The target was lactoylglutathione lyase from Actinomycetes, with this sequence: MRTLHVGLRVTDLERSLAFYTALGYEVAGEVPGTGIGHLTMLRLPGDPFVSLELVHDPAGPAVRPGTVLSHLVVAVESMSELVAALPARGVDVEPPTSPDGSADFLTAWVTDPDGTRIELVQWPPGHPDGMTAADLTG

The starting binder was a miniprotein of 93 residues: SNLYPGLSEKEMERTQELIQKAIDKYRASGGKNAVKDVLELIDDLYEEFGGDEEVVDDAAKYTIRVFRESGELKKLFKIFFVVWSNILFEKNN

Folding the sequences together gives this model.
Amino acid sequence: MRTLHVGLRVTDLERSLAFYTALGYEVAGEVPGTGIGHLTMLRLPGDPFVSLELVHDPAGPAVRPGTVLSHLVVAVESMSELVAALPARGVDVEPPTSPDGSADFLTAWVTDPDGTRIELVQWPPGHPDGMTAADLTG
Amino acid sequence: SNLYPGLSEKEMERTQELIQKAIDKYRASGGKNAVKDVLELIDDLYEEFGGDEEVVDDAAKYTIRVFRESGELKKLFKIFFVVWSNILFEKNN
């Protein structure tokens, strides 16, 4: 079994599309008229599959972040390039910090239009991005 | 040289002792208790320095720097970063 994508409800599709495309997501396709709403399929260039599905119910209430989803994490190749570009694309990014005080291990936060928190992580050179089961067990 | 000017010489020495204690436990279990070893280290840092959040923060940064430099300690590095990042996220939200 493997995870393919996460569905994320959005209040305003145009506003959310502007945000996620500003981060570098590409629209892979759309599926209108489903029982849960209008679906917009997104992927990052590094994703092997569609990774994010925006779900817009035009008749639905305004979306809130709730308590279930804490945050998403996205690996970035160059924090300096992304952070420099985001303001001109209408995305506020919190100032980057370093988990170890270095210039090559960086984190930053962005918040989507509905309050979803996204952590951007630039991993140190020579370290694979992400967590494996071997990283957590013996 | 001391990597973090926010730590005094005594604070650096104490942090190094706590880190070495965690590494010794990690090695003794063959890496099987890495999550527990990280959680205990974080508790020890707060017990030692919890009266000064800047000192705890600098000690955590130093800990990550030590763990990232050795392939043997890769599990400690990744687990410490994830746990510490979530602690900082909770403080700021």
């Amino acid at each position: 079994m493997r995870t393919l994508h996460v569905g994320l409800r959005v209040t305003d599709l145009e506003r959310s599309l502007a945000f996620y495309t500003a981060l570098g997501y590409e629209v892979a396709g759309e599926v209108p008229g489903t029982g849960i709403g209008h679906l917009t399929m997104l992927r990052l260039p590094g994703d092997p599959f569609v990774s994010l599905e925006l779900v817009h119910d035009p008749a639905g209430p305004a979306v809130r972040p709730g308590t279930v989803l804490s945050h998403l994490v996205v690996a970035v190749e160059s924090m300096s390039e992304l952070v420099a570009a985001l303001p001109a694309r209408g995305v506020d990014v919190e100032p980057p910090t370093s988990p170890d005080g270095s210039a090559d291990f960086l984190t930053a936060w962005v918040t989507d239009p509905d309050g979803t928190r996204i952590e951007l992580v630039q991993w140190p050179p020579g370290h694979p991005d992400g967590m494996t089961a071997a990283d957590l067990t013996g | 040289s001391n990597l973090y000017p926010g730590l005094s010489e005594k604070e650096m020495e104490r942090t190094q002792e706590l880190i070495q204690k965690a590494i010794d436990k990690y090695r003794a279990s063959g890496g099987k208790n890495a999550v527990k070893d990280v959680l205990e280290l974080i508790d020890d840092l707060y017990e030692e320095f919890g009266g000064d959040e800047e000192v705890v923060d600098d000690a955590a940064k130093y800990t990550i720097r030590v763990f990232r430099e050795s392939g043997e300690l890769k599990k400690l590095f990744k687990i410490f970063f994830v746990v510490w990042s979530n602690i900082l996220f909770e403080k700021n939200n």

The site combined a target loop carrying P99, D100, S102, D104 and F105, a largely nonpolar surface around W123, P124 and M131, and a short helix containing D135. The binder's third helix lay along the acidic loop, while its fourth covered the nonpolar surface and reached D135. All structures and outcomes described here were computed with a structural model and, though plausible, have not been verified by experiment. Each design was made from the best one so far, called the parent, and its substitutions were kept only if it improved on that parent.

The first design combined K32E and R68K, and predicted binding was much weaker. On the third helix, binder R68 had formed salt bridges with target D100 and D104 and a hydrogen bond to S102. Lysine kept all of these, while position 32, on the second helix, only grazed the target's C-terminus before and after. The contacts therefore did not explain the loss.

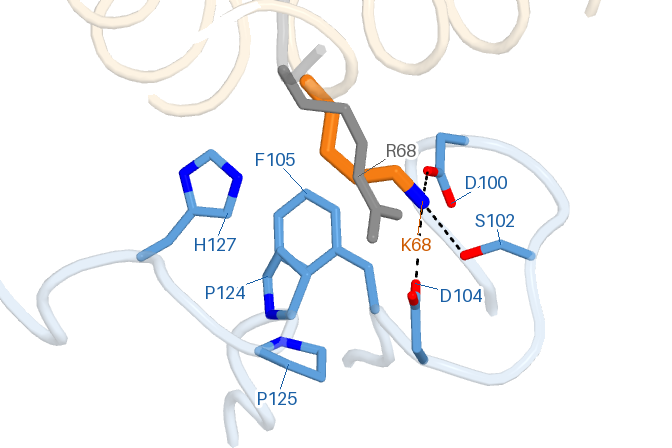
R68K beside target D100, S102 and D104, with the old side chain in gray, the new one in orange and target residues in blue. The close-ups each come from a single predicted structure, whose polar contacts are dashed; only those that persist from model to model count as bonds in the text.

I79M with V82Q left predicted binding about the same, and the parent was retained. Both lay on the fourth helix, where methionine took over the isoleucine's contact with target L136. Glutamine gave up the valine's contact with target M131, suggesting some tolerance in this part of the interface.

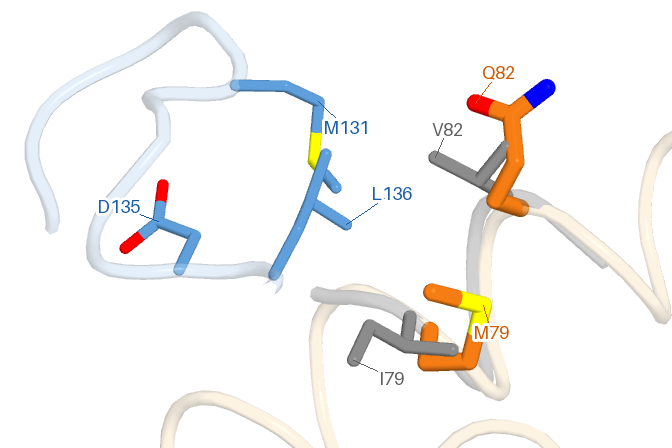
I79M and V82Q near target M131, D135 and L136.

R68D and F81Y together were predicted to destabilize the complex greatly. No reliable pose emerged, so only the old contacts could be read. Aspartate put a negative charge where arginine had paired with two target carboxylates. Tyrosine added a hydroxyl to a fourth-helix ring nestled among target P99, F105, T107, V121 and W123. Either could have been costly.

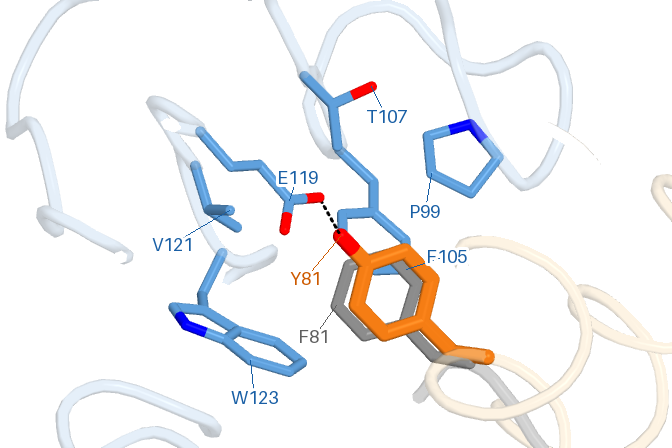
F81Y among target P99, F105, T107, V121 and W123.

With I64A and R68G, predicted binding was much weaker, and the binder could not be placed with confidence. Binder I64 had rested against target P99, D100 and F105, one helical turn from R68. Truncating both probably removed nonpolar contact and charge pairing from the same loop, and glycine may also have loosened the helix.

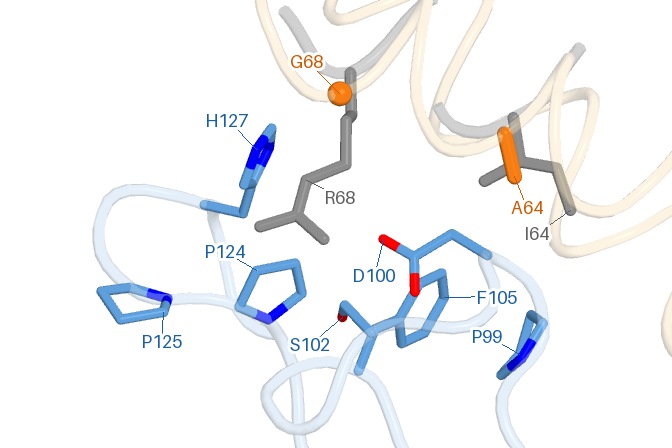
I64A and R68G beside target P99, D100, S102 and F105.

The pairing of R68I with N86D gave weaker predicted binding. Isoleucine lay against target D100, F105 and H127 and kept the backbone hydrogen bond to H127, but it could not reproduce the salt bridges or the bond to S102. Binder position 86 only brushed target H71 in either form, making the missing arginine the likelier cause, though it was not tested alone.

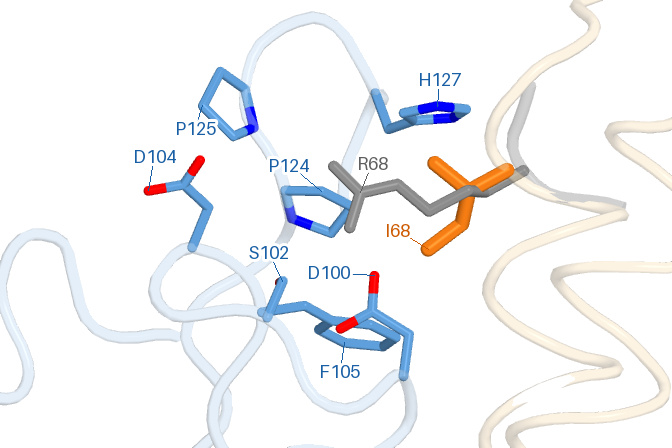
R68I near target D100, D104, F105 and H127.

K32Q with K61L was predicted to destabilize the complex. Binder position 32 stayed peripheral, and leucine on the third helix met target P99 and D100 as lysine had. Elsewhere, binder R65 lost its hydrogen bond to the D100 backbone and F81 lost contact with target V121, although K74 gained a salt bridge to target D135. Removing a positive charge beside the acidic loop may have contributed.

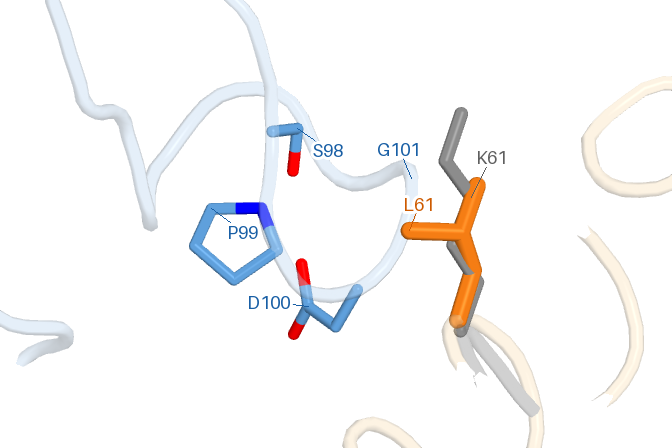
K61L beside target S98, P99, D100 and G101.

For G31E with F77Y, predicted binding was much weaker and the pose was uncertain. Binder F77, on the fourth helix, had sat among target F105, W123, P124 and H127, where an added hydroxyl might not fit. Binder G31 lay in a loop near the target's C-terminus and may have needed glycine's backbone freedom. The two effects could not be separated.

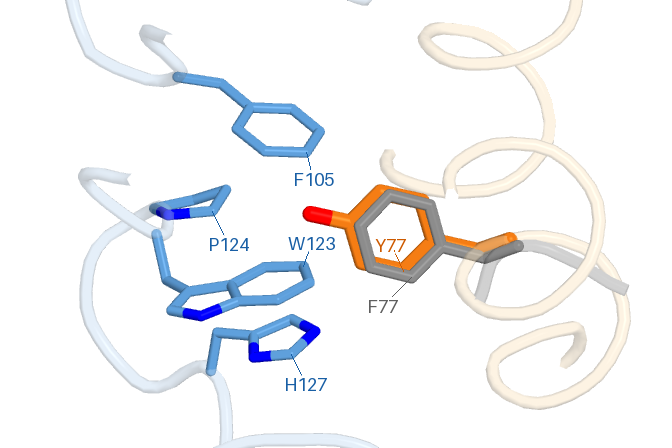
F77Y among target F105, W123, P124 and H127.

The next design combined I64Q and K74Q, and predicted binding was stronger. Binder Q64 touched target P99, D100 and F105 just as isoleucine had, and Q74, on the fourth helix, kept the lysine's contact with target P128. An amide may suit the partly polar surroundings of position 64, but no new contact accounted for the gain. This design became the parent.

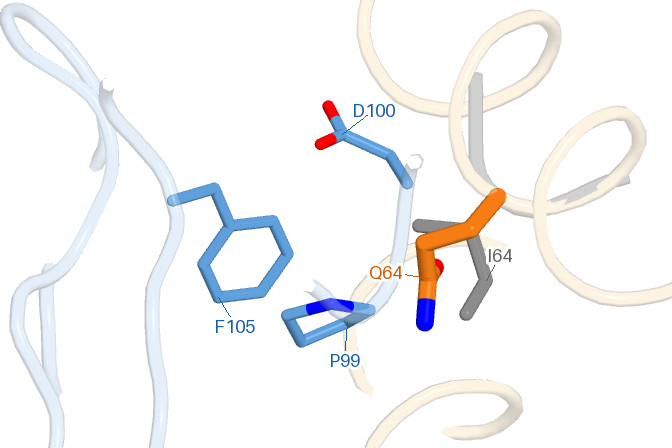
I64Q beside target P99, D100 and F105.

K61Y and I79R were predicted to destabilize the complex severely, leaving no dependable pose. Tyrosine put a bulky ring where a flexible lysine had met target P99 and D100, and arginine brought a charge to the nonpolar contact with target L136. Both were plausible mismatches.

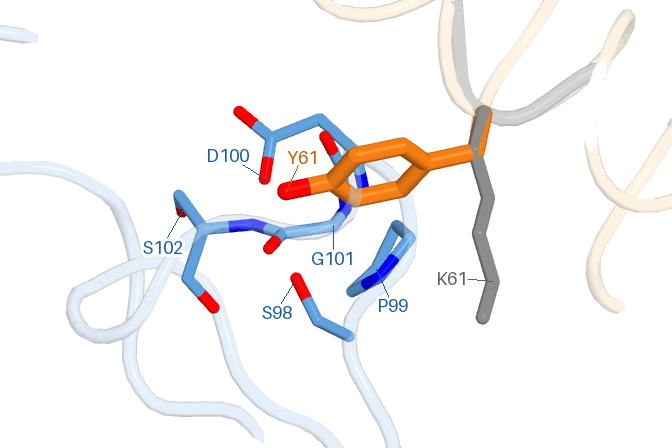
K61Y, laid onto the parent's pose, near target P99, D100 and S102.

K32L with K61T made predicted binding much weaker. Leucine preserved the contact with target G138, but the short threonine reached only D100 and no longer P99. Nearby, binder Q64 gained a hydrogen bond to the P99 backbone while leaving target F105, and Q74 left target P128. The shifts suggested that lysine's reach at position 61 helped seat the binder.

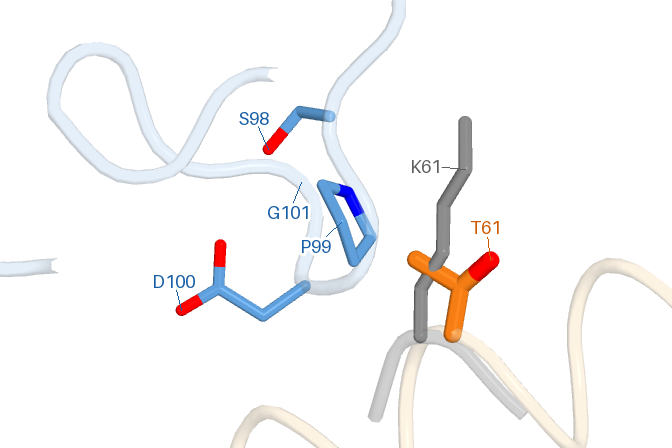
K61T beside target P99 and D100.

E9D and K75R together were predicted to stabilize the complex. On the fourth helix, binder K75 had donated hydrogen bonds to the backbone of target A134 and T137. Arginine kept both and added one to the D135 backbone, as its broad guanidinium group allows, and binder F89 gained contact with target H71. Position 9, on the first helix, made no lasting contact, so arginine seemed the likelier contributor, though neither was tested alone. Both substitutions were carried forward.

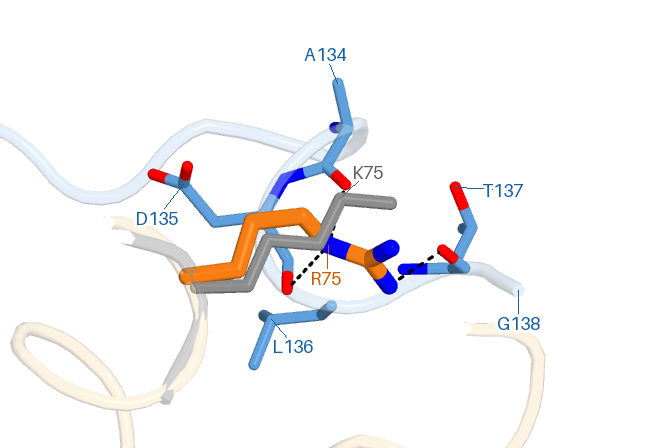
K75R beside target A134, D135 and T137.

With K78I and V82I, predicted binding was weaker. Binder K78 had formed a salt bridge with target D135 and a hydrogen bond to the G130 backbone. Isoleucine lost these and gained contact with target W123, while position 82 stayed against M131. Farther along, binder F89 lost target H71 and R117. Two bulky, β-branched side chains a turn apart may have altered how the fourth helix sat.

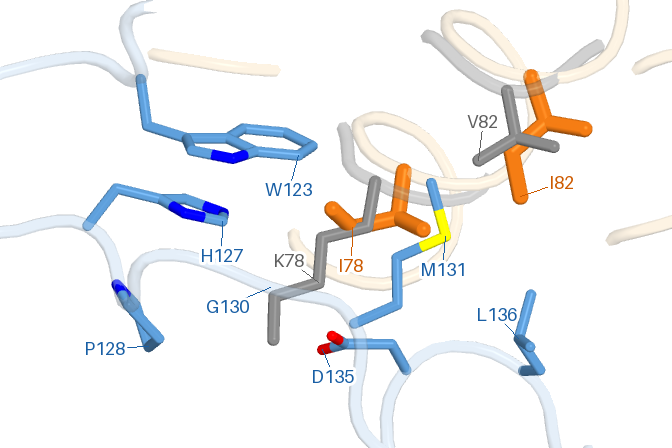
K78I and V82I near target W123, G130, M131 and D135.

Q64Y with R75S was predicted to destabilize the complex. Tyrosine kept the glutamine's neighbors on the acidic loop. Serine made a hydrogen bond to target D135 but lost the arginine's bonds to the backbone of A134, D135 and T137, consistent with a preference for a long donor at position 75.

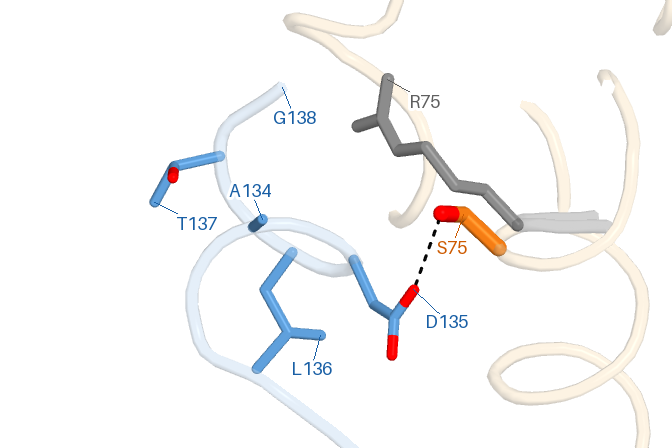
R75S beside target A134, D135 and T137.

Combining K78S and F89R gave much weaker predicted binding. Serine replaced the salt bridge to target D135 with a hydrogen bond and no longer reached P128 or G130. Binder F89, late in the fourth helix, had lain against target S70, H71, W109 and R117. Arginine touched W109 and hydrogen-bonded to H71 but lost the other two. Reduced packing and a positive charge near target R117 could both have counted.

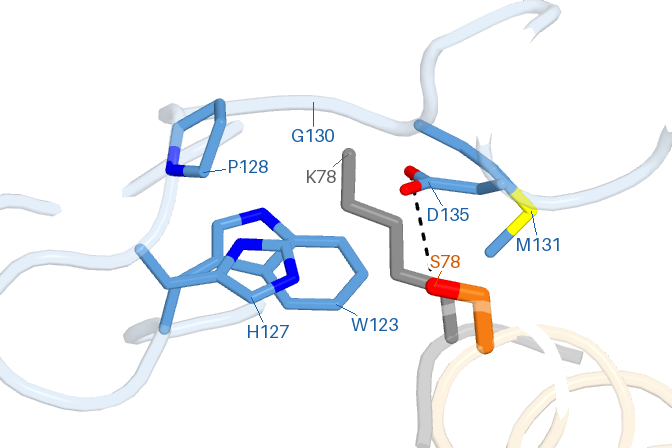
K78S near target P128, G130, M131 and D135.

Y4F and Q74D weakened predicted binding. In the binder's N-terminal loop, losing the tyrosine hydroxyl removed a hydrogen bond to the backbone of target D100. Aspartate at 74 exchanged contact with target P128 for a hydrogen bond to H127, but sat close to the like-charged D135. Either the lost bond or the repulsion might have been responsible.

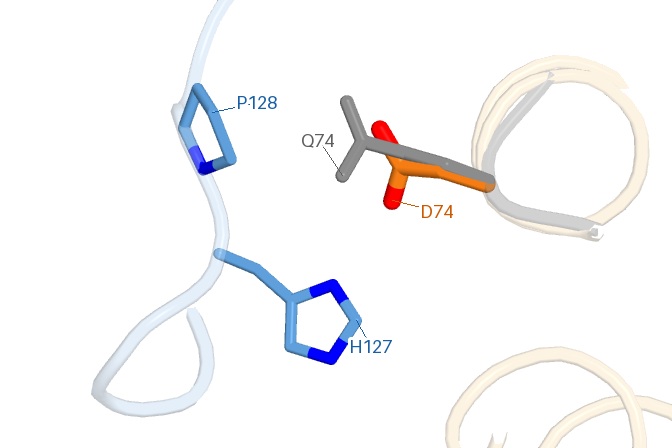
Q74D beside target H127 and P128.

K78M with S85D was predicted to stabilize the complex, and both were kept. Methionine gave up the lysine's salt bridge and hydrogen bond and lay against target W123, M131 and D135, so the charge at 78 appeared dispensable. Isoleucine had reached the same residues in a design that fared worse, and an unbranched chain may have fitted more easily, although the accompanying substitutions differed. Binder D85 sat near the like-charged target E119, which serine had only skimmed, so its contacts offered no reason for the gain.

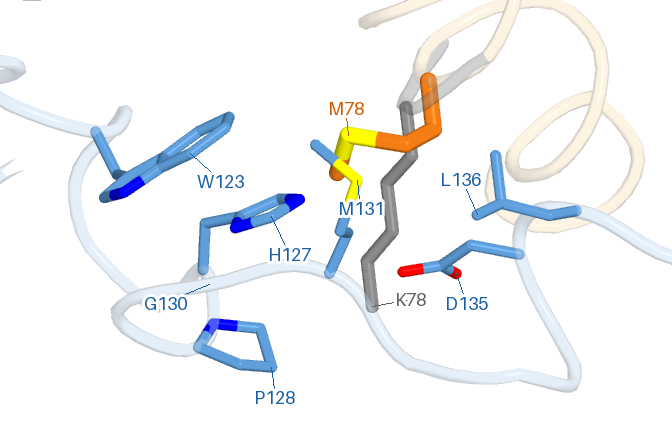
K78M among target W123, M131 and D135.

That design was the best overall. It carried E9D, I64Q, K74Q, K75R, K78M and S85D, and its predicted binding was much stronger than at the start, with a confidently modelled interface. Its sequence was: SNLYPGLSDKEMERTQELIQKAIDKYRASGGKNAVKDVLELIDDLYEEFGGDEEVVDDAAKYTQRVFRESGELQRLFMIFFVVWDNILFEKNN

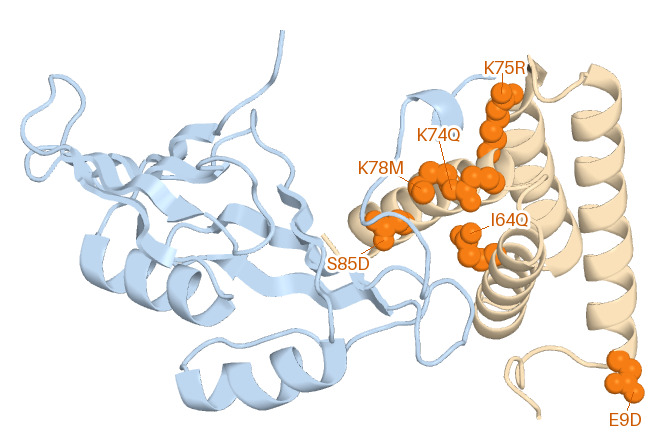
The whole final complex, with the target in pale blue, the binder in pale orange and side chains that differ from the start as orange spheres.

Against the target's acidic loop, the predictions favored long, positive or polar binder side chains: R68 pairing with D100 and D104, R65 with D100, and K61 and Q64 lying along P99, supported by a hydrogen bond from Y4. On the fourth helix they favored phenylalanines at 77 and 81 around target F105, another at 89 against target W109, and a flexible nonpolar methionine at 78 against target W123 and M131. Near target D135 they favored arginine at 75 to bond with the backbone and neutral glutamine at 74, while binder positions 79 and 82 tolerated the uncharged replacements tried together.

Because substitutions came in pairs, the changes to avoid remained inferences. The predictions disfavored designs that replaced binder R68 or K61, added hydroxyls to F77 or F81, shortened 75 or 78 to serine, put isoleucines at both 78 and 82, or placed aspartate at 74 or arginine at 79 or 89.